# Substitutions in a minibinder against a Nitrososphaerota Roadblock/LAMTOR2 protein

The target was a Roadblock/LAMTOR2 domain-containing protein from Nitrososphaerota.

Target sequence: MKKIVKIWCRNYYEGFFRFNNDYDINGIMLSYNLSDLCTNLFEINEKIRFVGIINQMGKLIAGDMKKGLTSMERDDGSMRLYLGYAINNVLRRDFDNVFGKVLYTFSEREQIKLLTIPLDDNLLLVSMDKSIDHTELIKKILAVVNKLANS

Starting binder sequence: MSELDFFEGLSPEQQLLLLAILVQDYIARKAKKEGGISKEKEKELLEESKDYFKEDLKIKEETVEKIIELAKSKAIFSKIRKKAKELIKDV

All structures and effects on binding were judged by computational prediction, and none was measured.

## Round 1: Leu18Trp and Lys41Leu

Leu18Trp with Lys41Leu was predicted to destabilize the complex severely relative to the starting design, which remained the baseline. Trp18 kept target Ile87 and reached Leu91, but the binder shifted, and its Phe6 and Phe7 left target Leu83. Position 41 made no lasting contact, suggesting that the bulky indole drove the displacement.

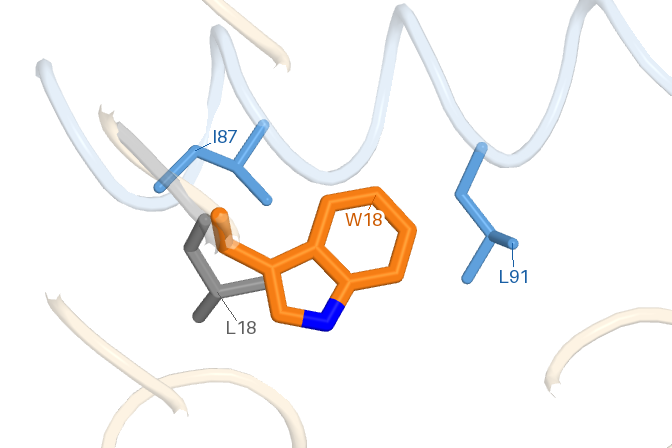
Leu18Trp near target Ile87 and Leu91, with the old side chain gray, the new one orange and target residues blue. The close-ups each come from a single predicted structure, whose polar contacts are dashed; some don't hold up in repeat predictions, and the text doesn't count them.

## Round 2: Arg29Asn and Ser49Tyr

Arg29Asn and Ser49Tyr were computed to be unfavorable. The short, neutral Asn29 gave up a salt bridge to target Asp121. Tyr49 hydrogen-bonded to the backbone of target Gln56 and lay against Met57, but may have crowded its neighbors: binder Tyr52 lost its hydrogen bond to that methionine, and Phe53 its packing.

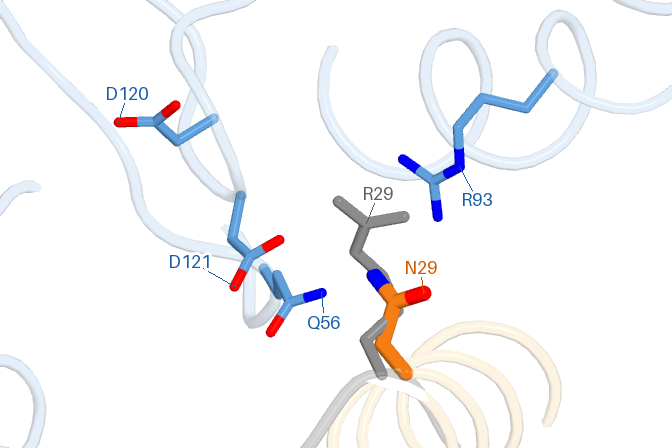
Arg29Asn with target Gln56, Arg93, Asp120 and Asp121.

## Round 3: Val23Leu and Val91Phe

Predicted stability was essentially unchanged by Val23Leu and Val91Phe, and neither was kept. Leu23 met target Met57 more fully than valine had, while position 91 traded target Arg92 and Phe95 for Asn88.

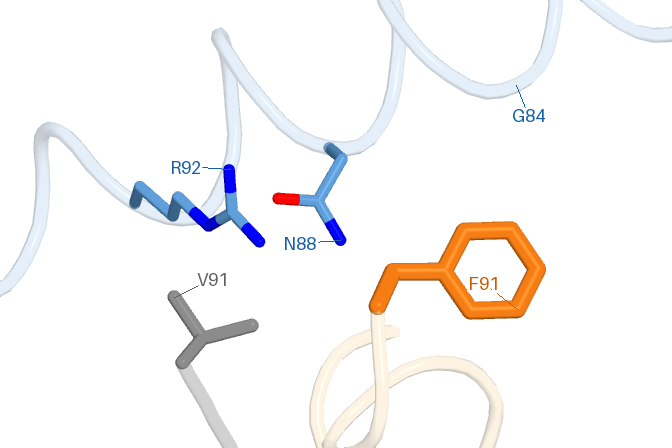
Val91Phe near target Asn88 and Arg92, with the old binder superimposed on the new pose.

## Round 4: Tyr26Asp and Glu34Phe

Combining Tyr26Asp with Glu34Phe was predicted to destabilize the complex. Tyr26 had rested against target Gln56 and Met57. Asp26 retained the methionine contact and hydrogen-bonded to the glutamine in a shifted pose, apparently a poor exchange for aromatic packing. Position 34 stayed outside the interface.

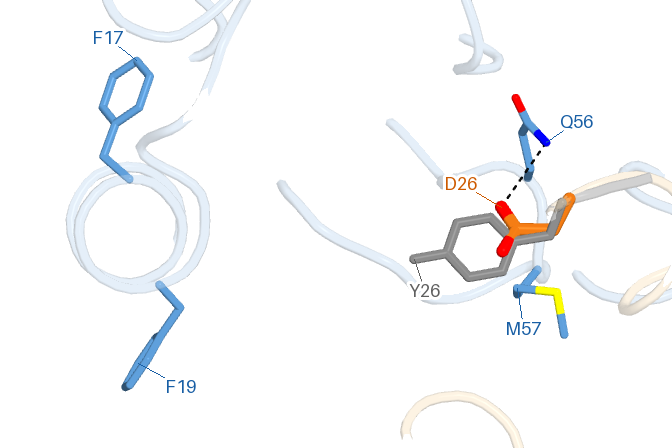
Tyr26Asp beside target Gln56 and Met57.

## Round 5: Lys33Met and Val91Leu

The computed effect of Lys33Met and Val91Leu was unfavorable. Uncharged Met33 lost the salt bridges to target Asp120 and Asp121, and binder Leu91 disengaged from target Arg92 and Phe95. A new bridge from binder Asp5 to target Arg80 evidently did not compensate.

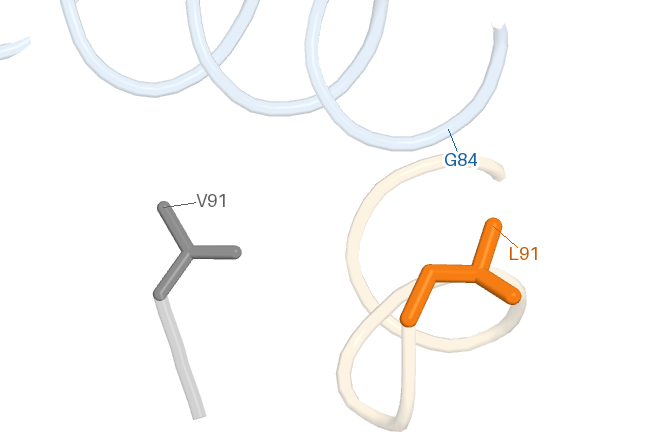
Val91Leu near target Gly84, with the old binder overlaid on the new pose.

## Round 6: Phe7Ser and Leu22Phe

Phe7Ser with Leu22Phe was computed to be highly unfavorable, and the binder could no longer be placed reliably. Phe7 had covered target Leu83, Gly84 and Ile87, while Leu22 had fitted against target Met57, Ala86 and Ile87. Lost hydrophobic surface, crowding or both could have been responsible.

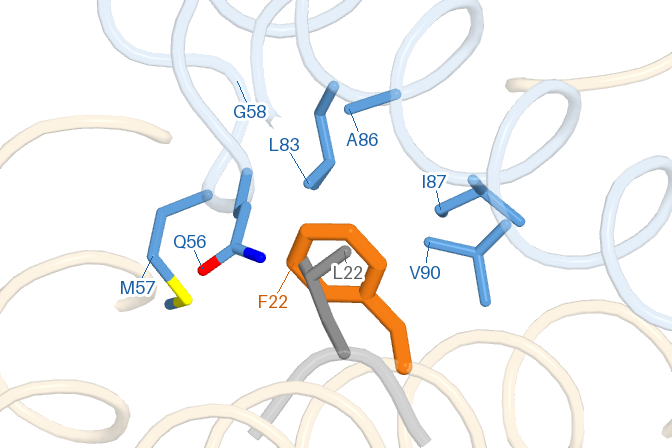
Leu22Phe among target Met57, Leu83, Ala86 and Ile87.

## Round 7: Leu18Val and Ala84Val

Leu18Val and Ala84Val were predicted to destabilize the complex. They kept their respective target partners, Ile87 and Leu91, but the binder moved, pulling its Phe6 from target Arg80 and Leu83 and its Leu57 from target Met79. Branched valines may have fitted these helical sites poorly.

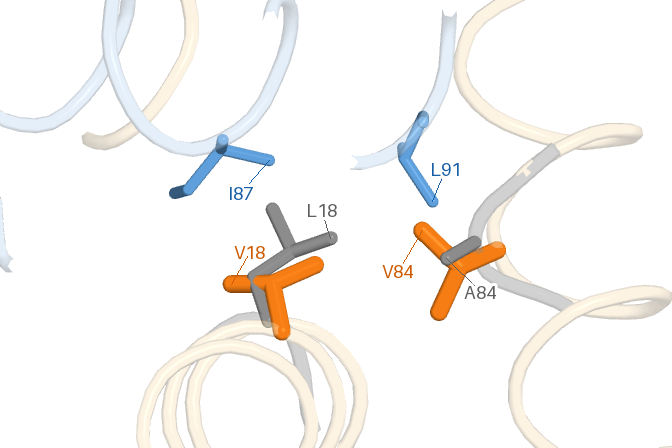
Leu18Val and Ala84Val with target Ile87 and Leu91.

## Round 8: Asp25Ser, Ala84Gly and Ile88Phe

Asp25Ser, Ala84Gly and Ile88Phe were together predicted to stabilize the complex and entered the baseline. Phe88 added target Gly84 and Ile87 to isoleucine's contacts with Asn88 and Leu91, perhaps using room left by the binder's new glycine. Ser25 stayed against target Val90 but lost the salt bridge to Arg93. No single substitution could be credited.

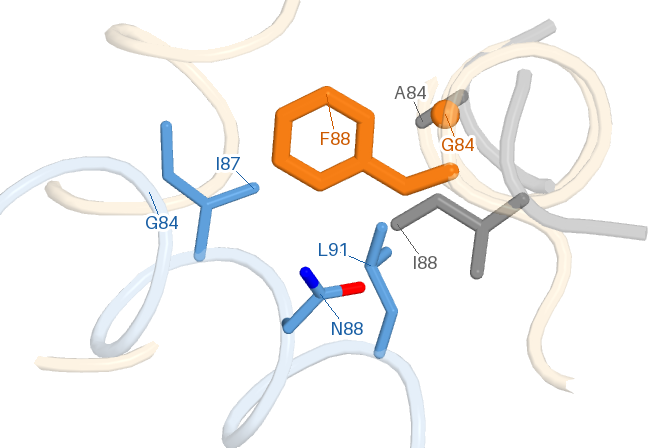
Ile88Phe and Ala84Gly with target Gly84, Ile87, Asn88 and Leu91.

## Round 9: Ser25Tyr and Lys60Ser

Against the new baseline, Ser25Tyr and Lys60Ser were computed to be unfavorable. Tyr25 still met target Val90, but the pose changed and binder Arg29 slipped off target Arg93. With position 60 making no persistent contact, excess bulk at 25 seemed the likelier cause.

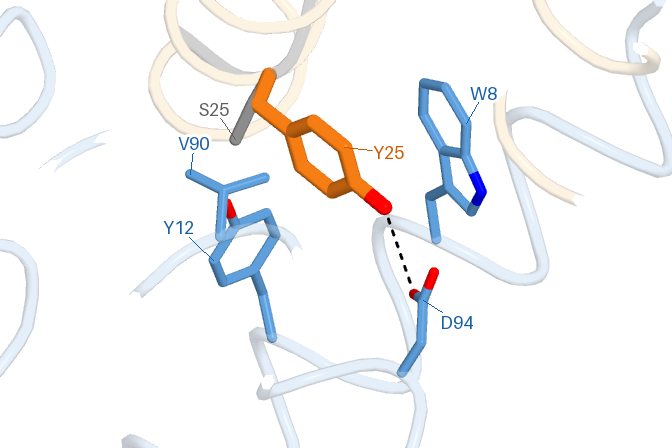
Ser25Tyr near target Val90 and Asp94, with the old binder superimposed on the new pose.

## Round 10: Glu48Ser, Tyr52Leu and Gly84Val

A large destabilization was predicted for Glu48Ser, Tyr52Leu and Gly84Val. Leu52 kept target Lys59 but lost tyrosine's packing and backbone hydrogen bond at Met57. Val84 pressed against target Leu91, possibly crowding binder Phe88, which left target Asn88 as the binder moved. Position 48 engaged the target in neither form.

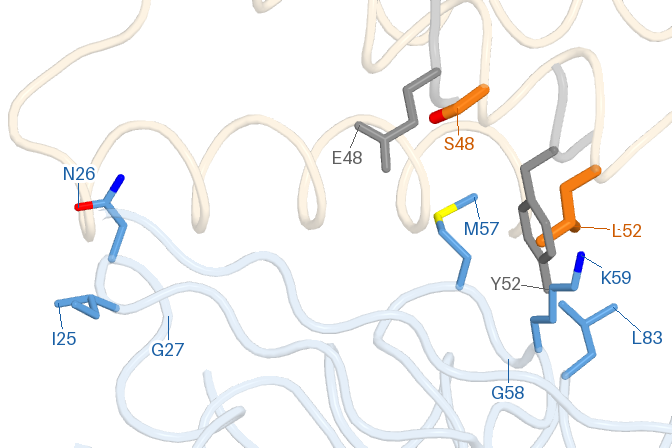
Tyr52Leu and Glu48Ser with target Met57, Gly58 and Lys59.

## Round 11: Leu22Ala and Arg29Phe

Leu22Ala plus Arg29Phe was computed to be unfavorable. Ala22 no longer reached target Ala86, and Phe29 lay against target Gln56 and Asp121 without a charge to pair with the latter. In the altered pose, binder Lys33 also lost its bridge to target Asp121, so both packing and charge pairing probably suffered.

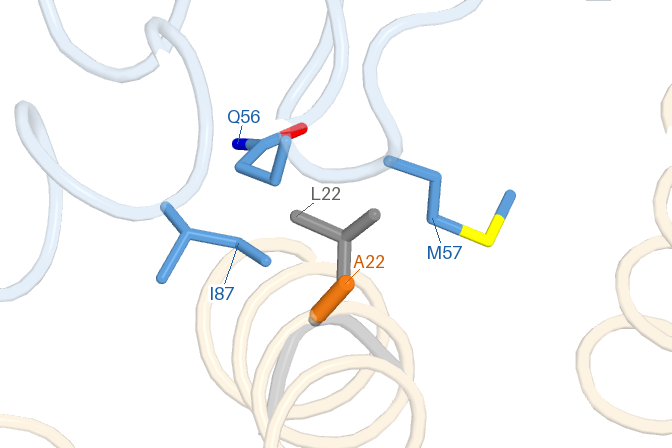
Leu22Ala with target Gln56, Met57 and Ile87, the old binder overlaid on the new pose.

## Round 12: Asp5Asn and Phe88Leu

Asp5Asn and Phe88Leu were computed to be roughly neutral, leaving the baseline in place. Asn5 kept a backbone hydrogen bond to target Arg80 without the salt bridge. Leu88 contacted only target Ile87, suggesting that phenylalanine's broader footprint was not essential.

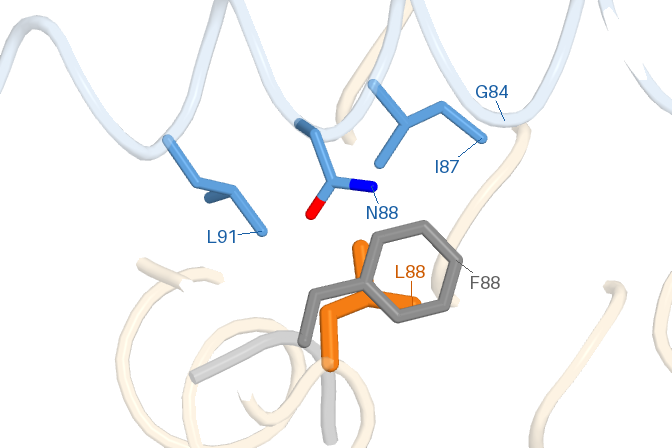
Phe88Leu with target Gly84, Ile87, Asn88 and Leu91.

## Round 13: Lys85Asn and Val91Ile

Lys85Asn and Val91Ile were computed to be favorable and were carried forward. Lys85 had formed a salt bridge with target Asp94; Asn85 instead hydrogen-bonded to target Arg92 and Asp94 and leaned on Leu91. Ile91 grazed target Phe95 and Phe99, where valine had lacked a stable partner. Either change may have helped.

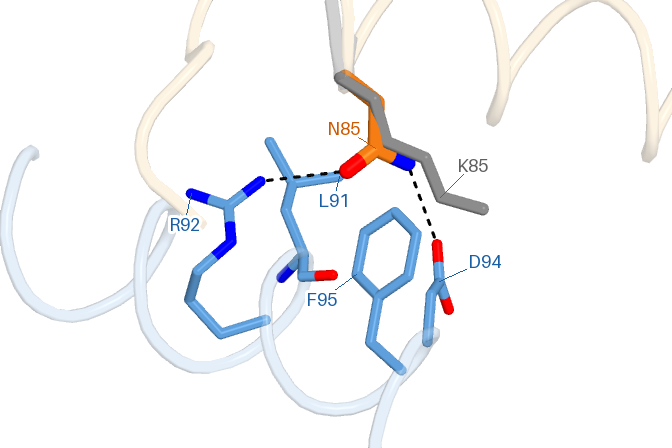
Lys85Asn with target Leu91, Arg92, Asp94 and Phe95.

## Round 14: Gln14Glu and Lys89Gly

Gln14Glu with Lys89Gly was predicted to stabilize the complex, and both joined the baseline. Neither original residue had held a contact, and only Gly89 now brushed target Asn88 and Leu91. Binder Arg29 gained packing against target Asp121, while binder Asn85 and Phe88 lost target Arg92 and Leu91, respectively. These contacts did not explain the gain.

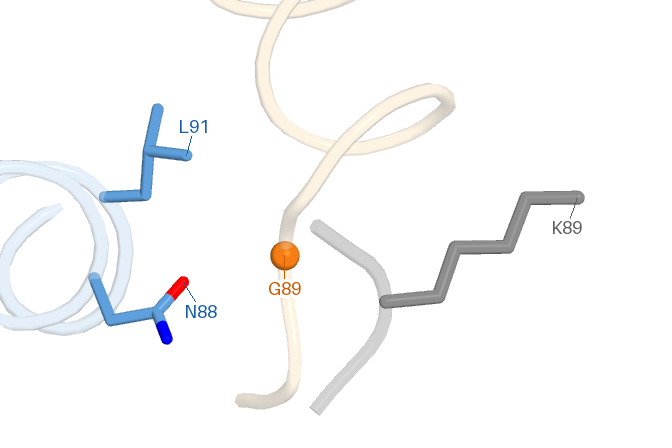
Lys89Gly near target Asn88 and Leu91, with the old binder superimposed on the new pose.

## Round 15: Ile21Trp, Lys30Gly and Ile91Asp

Ile21Trp, Lys30Gly and Ile91Asp were predicted to destabilize the complex greatly, leaving no dependable pose. Ile21 had sat against target Leu91, and Ile91 against target Phe95 and Phe99. An oversized indole, a charge beside aromatic rings and a helix-weakening glycine at the noncontacting position 30 were all plausible causes.

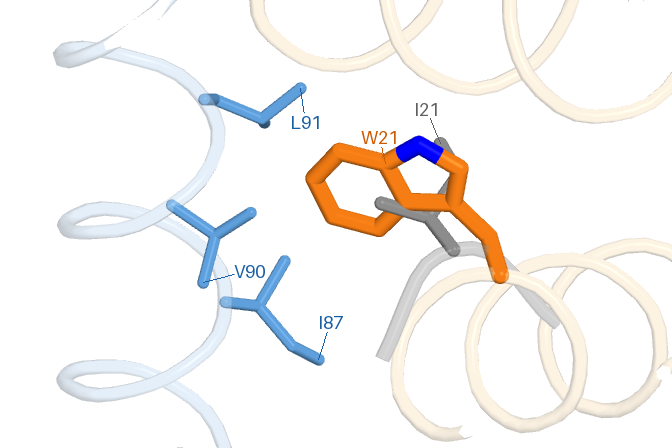
Ile21Trp with target Ile87, Val90 and Leu91.

## Round 16: Tyr26Lys, Arg29Leu and Asn85Ala

The combination of Tyr26Lys, Arg29Leu and Asn85Ala was computed to be strongly unfavorable. Lys26 preserved contact with target Gln56 and Met57 as the binder shifted. However, Leu29 forfeited the salt bridge to target Asp121 and Ala85 the hydrogen bond to target Asp94, probably loosening two helices at once.

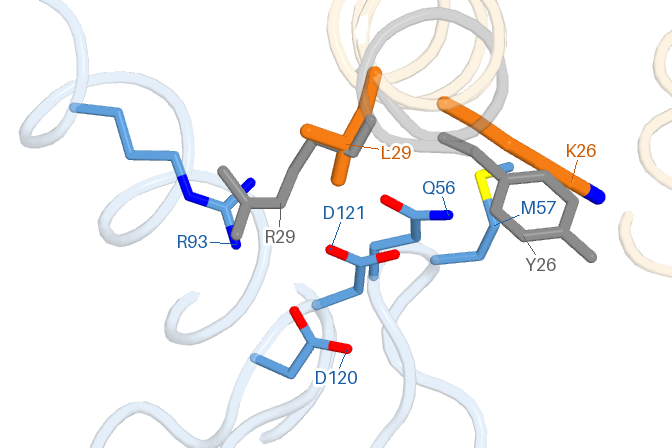
Arg29Leu and Tyr26Lys with target Gln56, Met57, Arg93 and Asp121.

## Round 17: Asp5Asn and Asn85Leu

Destabilization was predicted for Asp5Asn with Asn85Leu. Leu85 maintained packing against target Leu91 and Phe95 but could not hydrogen-bond to Asp94, and Asn5 lost its backbone bond to target Arg80. Since Asp5Asn had been part of a neutral pair in round 12, position 85 was the likelier cause.

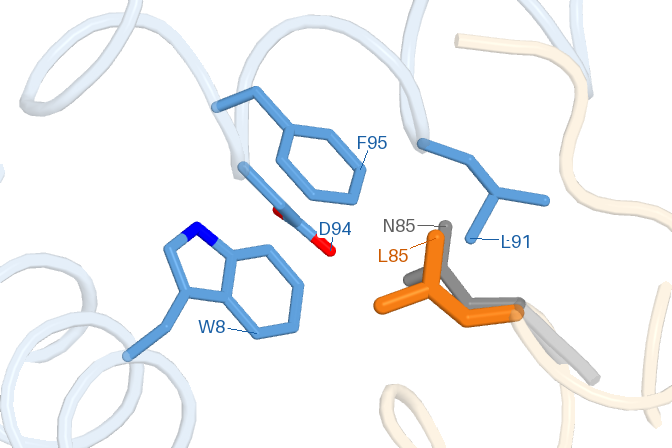
Asn85Leu near target Leu91, Asp94 and Phe95, with the old binder overlaid on the new pose.

## Final design and predicted preferences

The best design, from round 14, carried Gln14Glu, Asp25Ser, Ala84Gly, Lys85Asn, Ile88Phe, Lys89Gly and Val91Ile. It was computed to be far more favorable than the starting binder.

Final binder sequence: MSELDFFEGLSPEEQLLLLAILVQSYIARKAKKEGGISKEKEKELLEESKDYFKEDLKIKEETVEKIIELAKSKAIFSKIRKKGNELFGDI

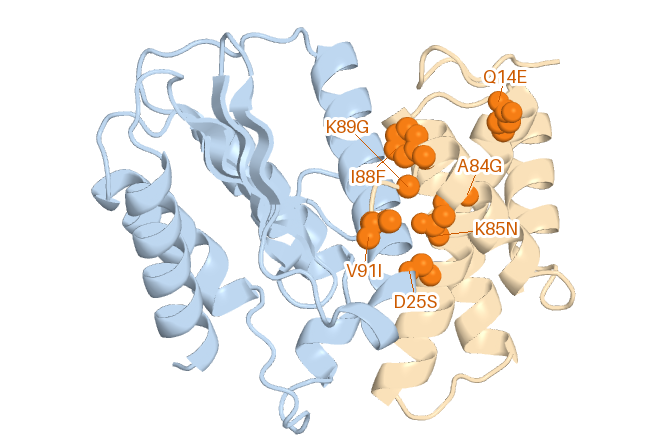
The final complex, with the target pale blue, the binder pale orange and side chains differing from the start as orange spheres.

Because substitutions were always grouped, preferences at single positions remained inferences. The predictions favored hydrophobic coverage of the target helix from Leu83 to Leu91, supplied by binder Phe6, Phe7, Leu18, Leu19, Ile21, Leu22 and Leu57, with phenylalanine or leucine at 88. The target loop around Met57 suited the binder's aromatic Tyr26, Phe53 and Tyr52, the last also hydrogen-bonding to its backbone. Binder Ile91 extended the nonpolar surface to target Phe95 and Phe99.

Around this core, the predictions favored long, positive side chains at binder positions 29 and 33, facing target Asp120 and Asp121, and a hydrogen-bond donor such as asparagine at 85, facing target Asp94. Small residues suited binder positions 25, 84 and 89. Designs were predicted to fare better when they avoided large aromatics at 18, 21, 22 and 25, valine at 84, loss of the tyrosines at 26 and 52, and removal of the polar partners of the target's aspartates.